Side-chain changes in a nanobody against a Rarobacter polyketide cyclase family protein

A surface that mixes exposed aliphatic and aromatic groups with charged side chains asks a binder to bury the nonpolar atoms without leaving polar ones unpaired. Here that surface spans a helix, strands and loops of a polyketide cyclase/dehydrase/lipid transport protein from Rarobacter. All structures and effects on binding are a prediction model's presumably reasonable guesses, and none is measured.

Target sequence: MAKFDQIETGLEPLAARDAIHDYLWGQGWTVTQNGPWEADVERGSLGATALLGPFAGAGKHHVKFRMQVFATPGGVAAVRFQRFTGGDIGNKGAGRAAEIFAETVTEIAKQFGA

Starting nanobody: EVQLVESGGGLVQAGGSLRLSCAASGFTFSDLMGTWYRQAPGKEREWVAAILEGGRTLYADSVKGRFTISRDNSKNTVYLQMNSLKPEDTAVYYCNVGPYGPIPGAEEYWGQGTQVTVSS

In silico complex, binder last:
Amino acid sequence: MAKFDQIETGLEPLAARDAIHDYLWGQGWTVTQNGPWEADVERGSLGATALLGPFAGAGKHHVKFRMQVFATPGGVAAVRFQRFTGGDIGNKGAGRAAEIFAETVTEIAKQFGA
Amino acid sequence: EVQLVESGGGLVQAGGSLRLSCAASGFTFSDLMGTWYRQAPGKEREWVAAILEGGRTLYADSVKGRFTISRDNSKNTVYLQMNSLKPEDTAVYYCNVGPYGPIPGAEEYWGQGTQVTVSS
């Protein structure tokens, strides 16, 4: 069964990487490159948000995921997304973090999916 | 025999420079991507820089502005010029050569590594 954790794009690998990184930057994500084809994408504050969650109102849930770009046999990129859940224990916003992740991947699929 | 051989490592004082080389033999590098990684004792391997077949370069944030990757296809060689070296750059540096955009199951090659030590 296909899942939203992988997207086939219509773009060659570098173009896909750049376009998705630019989209994520424009949406307020921090993108940290771990390799030419792998980046960690992060938003929100784990410590401060977890501590102040009910009282912050405007606080953002911490969301972190990894994106990986692969070449497919057709020469276009597939992109895989995996959420980091290591901060979920004791985090009252963990359900919201999972929703934000899923919404983000869905939007990337709509804009960049082949 | 297919080989990648790194060279150019050594001991240097902070603020100094080194140039690493990664020479390929037994295959043609010109249509492949070159990548440098490094690993300090007790740490996970860390990406440093990459150079694509067409010459476009990519850098990790920690080295941007200090390191320059380049290639000479006539010599089947990838270079890493390291300037303004810091003690935290101390690591074994590894060269990797493989296809543009990782292709699952595609062949890639690794060197044995060259030690870089930056003293205060």

Numbering is sequential along each chain, not by an antibody scheme. Changes are always in the binder, and each trial is compared with the parent, the best design so far. Initially, the binder's CDR3 lies against target E12, P13, L14, W37 and V69 to A71, while CDR1, CDR2 and framework W47 gather around target P36.

Trial 1 makes T35M+G101H+P104V. T35 has no steady contact, G101 grazes target P13, W37 and A71, and P104 grazes target F70 and A71. The variant scores below the parent. It cannot be placed with confidence, so contacts offer no explanation.

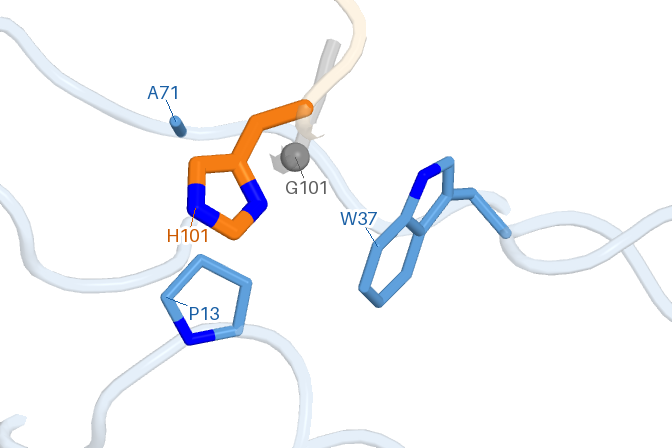
G101H beside target P13, W37 and A71, with the old residue gray, the new one orange and target residues blue. The close-ups each come from a single predicted structure, whose polar contacts are dashed; only those that persist from model to model count as bonds in the text.

Trial 2 is A50S+R56N+Y100F. A50 rests on target P36, and R56 pairs with target D18. Y100 covers target P13, L14 and W37 and hydrogen-bonds to E12 and the L14 backbone. Predicted affinity is lower. No reliable pose emerges, though losing the hydroxyl and the charge may remove useful polar contacts.

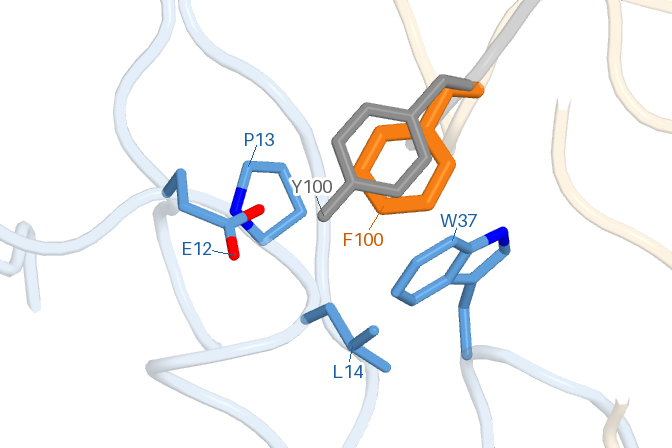
Y100F laid onto the parent's pose, with target E12, P13, L14 and W37.

In trial 3, L52H+L58N+G101E replaces a leucine skimming target L14, a leucine against target R17 and P36, and the CDR3 glycine. The set is predicted to be strongly deleterious. Its placement is uncertain, but polar groups plausibly suit these largely nonpolar contacts poorly.

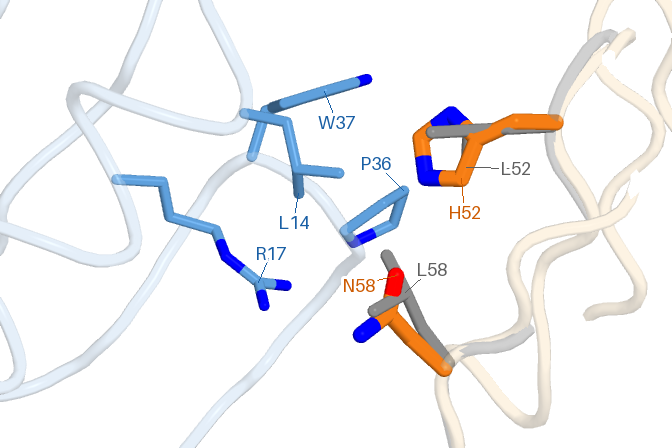
L58N+L52H laid onto the parent's pose, with target L14, R17, P36 and W37.

Trial 4 makes M33Q+L52I+P102L. M33 lies on target P36 and W37, and L52 skims target L14. P102 touches target W37, V69 and F70 and shares a backbone hydrogen bond with A71. The variant scores above the parent and replaces it. Binder Q33 hydrogen-bonds to target W37, I52 meets target L14 and W37, and L102 adds contact with target Q68 and a backbone bond to V69. Unlike proline, leucine has a backbone NH to donate, which may explain that bond, although no change is isolated.

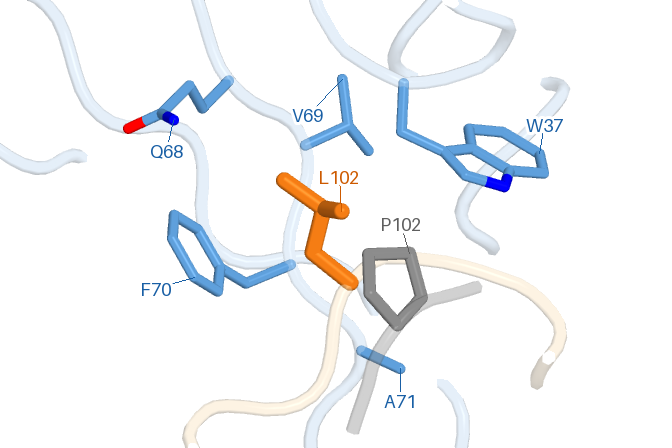
P102L with target W37 and Q68 to A71.

Trial 5, Y100L+L102V, alters the tyrosine bonded to target E12 and the leucine lining target Q68 to A71. Predicted affinity is far lower. No dependable pose results; both shorter side chains may fail to reach their partners.

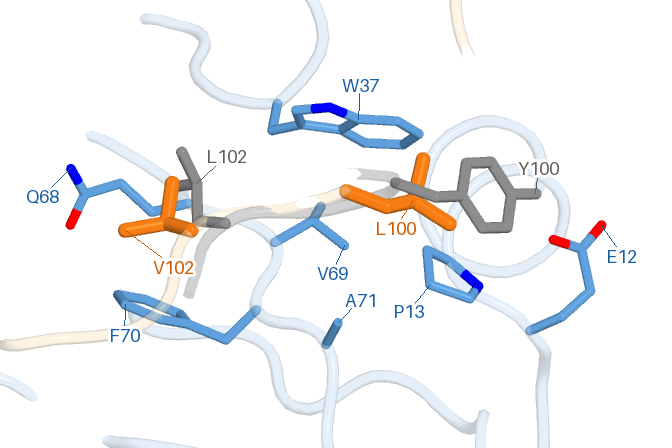
Y100L+L102V with target E12, P13, W37 and Q68 to A71.

Trial 6 applies L58F to the leucine against target R17 and P36. It scores far below the parent. F58 touches target L14 and R17 but leaves P36, while binder Q33 and W47 lose their packing against target W37 and P36, respectively. The ring probably pushes this side of the interface out of place.

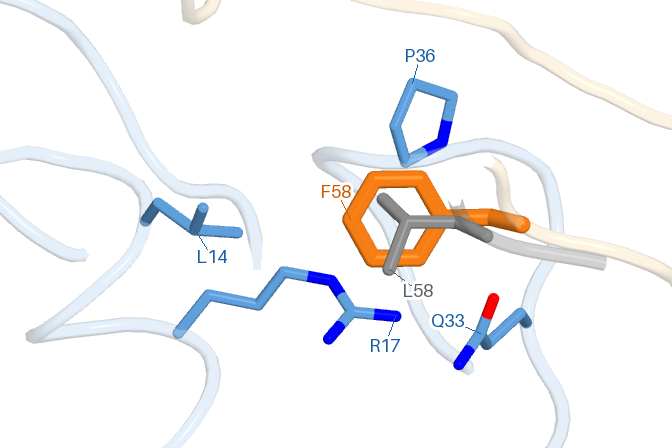
L58F with target L14, R17, Q33 and P36.

Trial 7 combines T35N+Y100N+L102F. T35 grazes target P36, Y100 spans target E12 to L14 and W37, and L102 lines the target strand. The combination is predicted to be strongly deleterious. N35 remains marginal, N100 loses the tyrosine's hydrogen bonds and packing, and F102 gives up target W37 and the A71 bond. Weakened CDR3 anchoring is the likely cause.

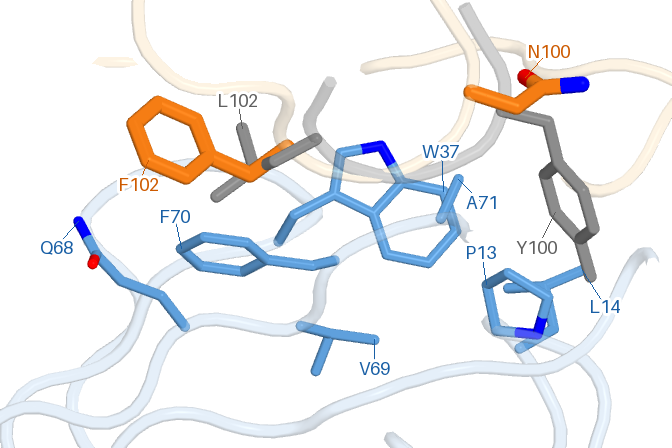
Y100N+L102F with target P13, L14, W37 and Q68 to A71.

Trial 8 applies L58I to the leucine against target R17 and P36. Predicted affinity is higher, and this design becomes the parent. I58 keeps both contacts and adds target L14, suggesting that branching nearer the backbone improves the fit without phenylalanine's bulk.

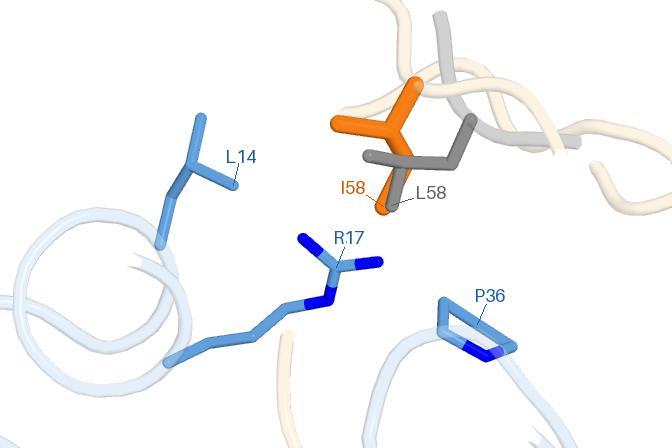
L58I with target L14, R17 and P36.

Trial 9 is G101Y+L102I. G101 lightly touches target P13, W37, V69 and A71, and L102 bonds to the backbone of the last two. The pair scores far below the parent. Y101 lies on target F70 and A71, but I102 lacks both backbone bonds and binder Y100 loses its bond to target E12. The loop appears to shift.

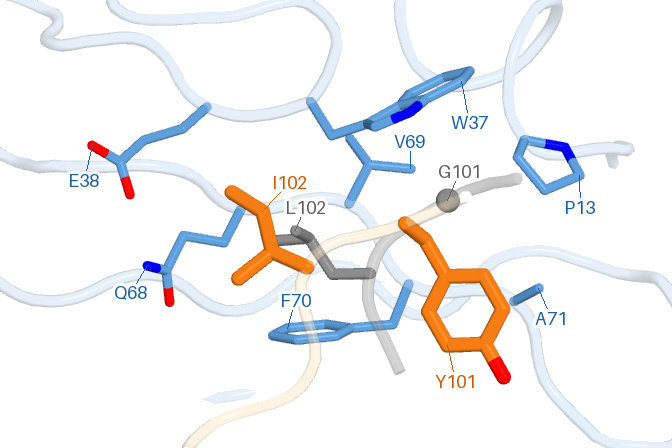
G101Y+L102I with target P13, W37, E38 and Q68 to A71.

Trial 10 makes P99I at a residue that only brushes target W37. The change is predicted to be strongly deleterious. The complex is not confidently modelled; proline may matter by shaping CDR3 more than by contact.

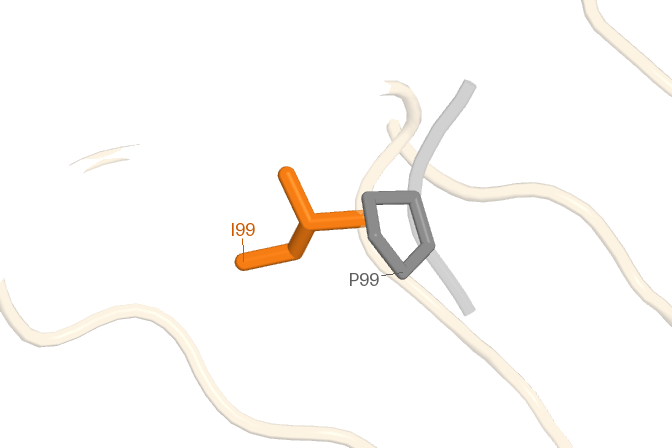
P99I, with no target residue close enough to draw.

In trial 11, G101L replaces the glycine near target P13, W37, V69 and A71. Predicted affinity is much lower. L101 presses against three of these, and binder Y100 gains a backbone hydrogen bond with target W37 but loses its bond to E12. Binder Q33 and I52 also lose packing. A side chain here seems to win local contact by displacing its neighbors.

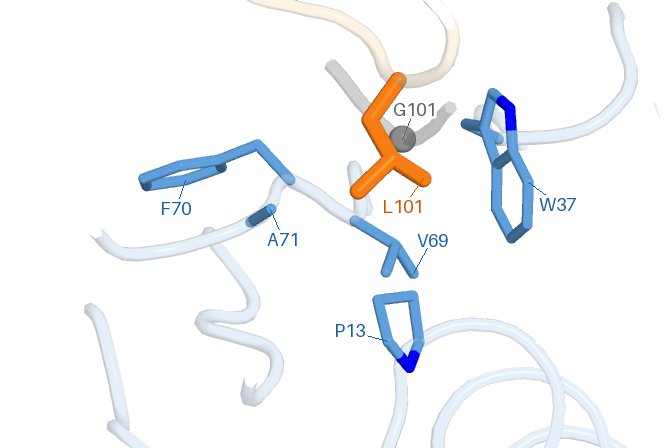
G101L with target P13, W37 and V69 to A71.

Trial 12 makes Y100L alone, where tyrosine covers target P13, L14 and W37 and bonds to E12 and the L14 backbone. It scores far below the parent. Leucine retains only target P13 and W37, and binder R56 switches its salt bridge from target E12 to D18. Nonpolar packing apparently cannot replace tyrosine's reach and hydrogen bonds.

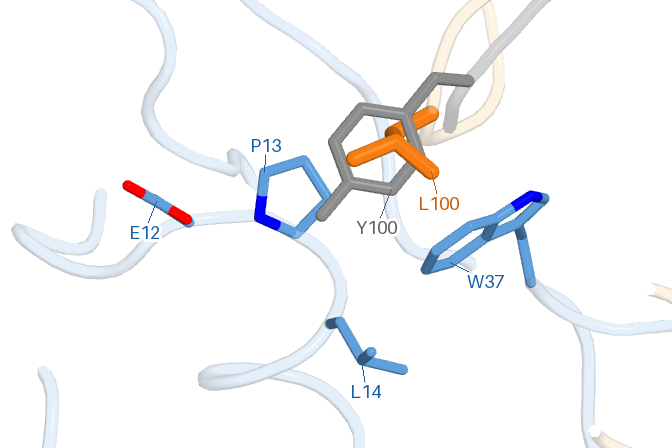
Y100L with target E12, P13, L14 and W37.

Trial 13 makes T35S+G55D. In this parent T35 rests against target P36, while G55 has no steady contact. The pair is predicted to be beneficial and is carried forward. S35 only grazes target P36 and D55 finds no steady partner, so the contacts do not explain the gain.

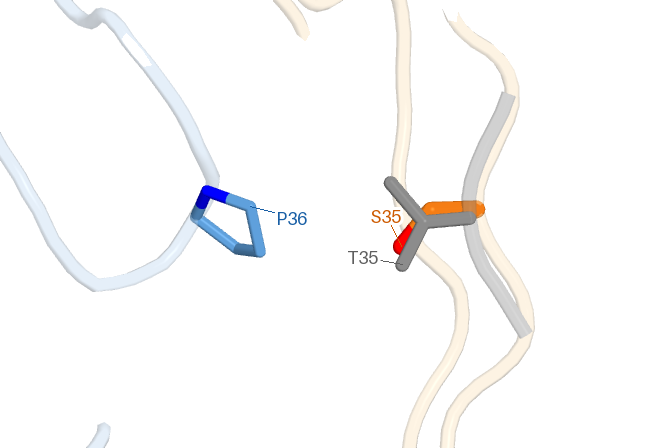
T35S with target P36.

Trial 14 is R56N+L102I. R56 pairs with target E12 and lies on L14, while L102 lines the target strand. Predicted affinity is far lower. N56 merely brushes target L14, I102 leaves the strand, and binder I58 and Y100 lose their links to target R17 and E12, respectively. The missing charge, the altered branching or both could be responsible.

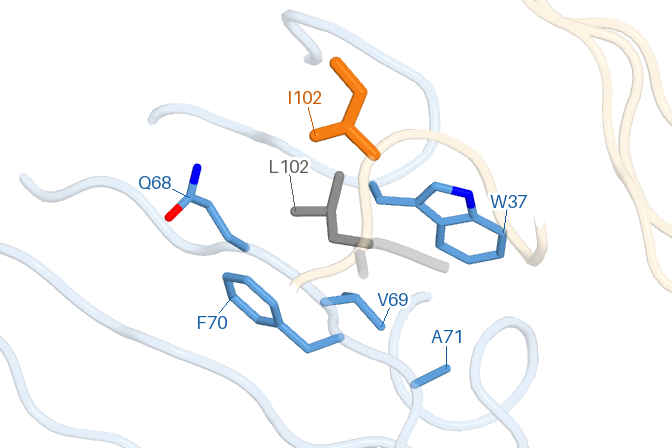
L102I with target W37 and Q68 to A71.

Trial 15, Q33Y+Y100V, changes the glutamine bonded to target W37 and the tyrosine bonded to target E12 and L14. It scores below the parent. Y33 covers target P36 and W37 and V100 touches target P13 and W37, but neither hydrogen-bonds. New contacts, including binder W47 with target N34 and binder R56 with target D18, may partly offset that loss.

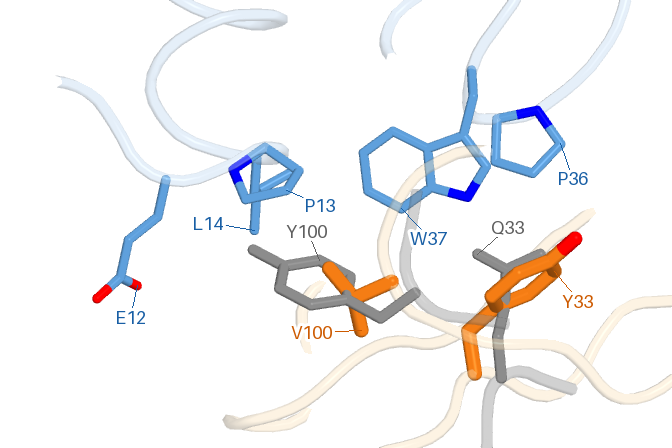
Q33Y+Y100V with target E12, P13, L14, P36 and W37.

Trial 16 makes I52L+G101S+L102F. I52 rests on target L14, G101 skims target W37 and its surroundings, and L102 bonds to target V69 and A71. The set is predicted to be strongly deleterious. L52 and S101 meet target W37, F102 lacks both backbone bonds, and binder Y100 loses both hydrogen bonds. Added bulk probably unseats CDR3.

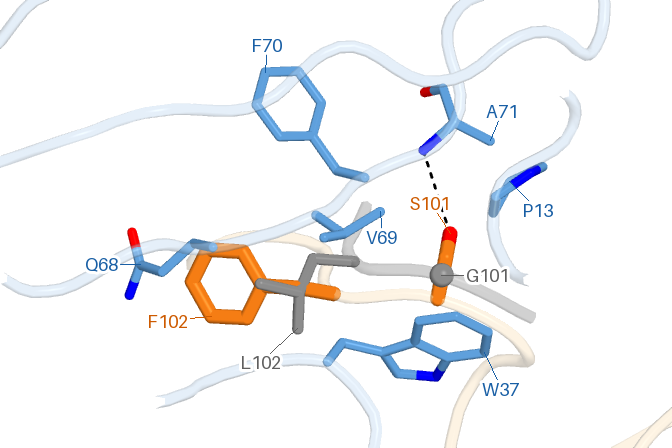
G101S+L102F with target P13, W37 and Q68 to A71.

The best design is that of trial 13, carrying M33Q+T35S+L52I+G55D+L58I+P102L. It scores far above the start, and its predicted interface is confident.

Final sequence: EVQLVESGGGLVQAGGSLRLSCAASGFTFSDLQGSWYRQAPGKEREWVAAIIEGDRTIYADSVKGRFTISRDNSKNTVYLQMNSLKPEDTAVYYCNVGPYGLIPGAEEYWGQGTQVTVSS

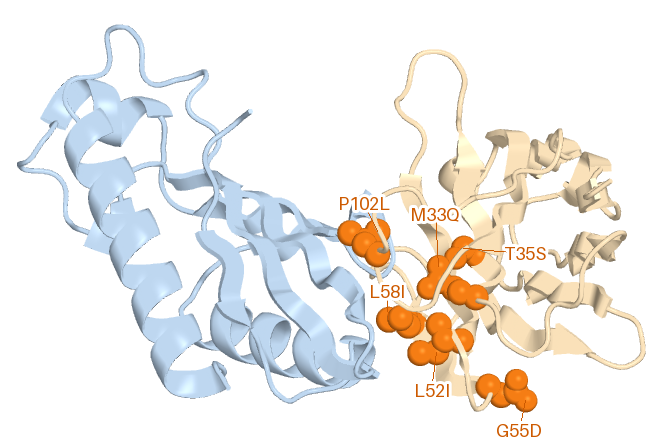
The final complex, with the target pale blue, the binder pale orange and side chains that differ from the start as orange spheres.

The predictions favor a binder anchored through CDR3. Tyrosine at position 100 bonds to target E12 and the L14 backbone while covering P13 and W37. Leucine at 102 packs along the target strand, with backbone bonds to V69 and A71. Binder P99 and G101 touch little but appear to keep these anchors seated. Elsewhere, the favored binder has glutamine at 33 bonding to target W37, isoleucines at 52 and 58 against target L14, R17 and P36, and arginine at 56 pairing with target E12. Binder W47 and A50 cover target P36, and binder I103 and P104 meet target A71 and F70. Of the retained changes, only L58I is tested alone, and S35 and D55 are favored as an unexplained pair.

The predictions argue against replacing binder P99 or Y100, adding bulk at 101, or placing phenylalanine at 58. Valine, isoleucine and phenylalanine at 102 and polar residues at 52 and 58 also fare poorly, though only in combinations. Extra packing is disfavored when it costs the CDR3 hydrogen bonds.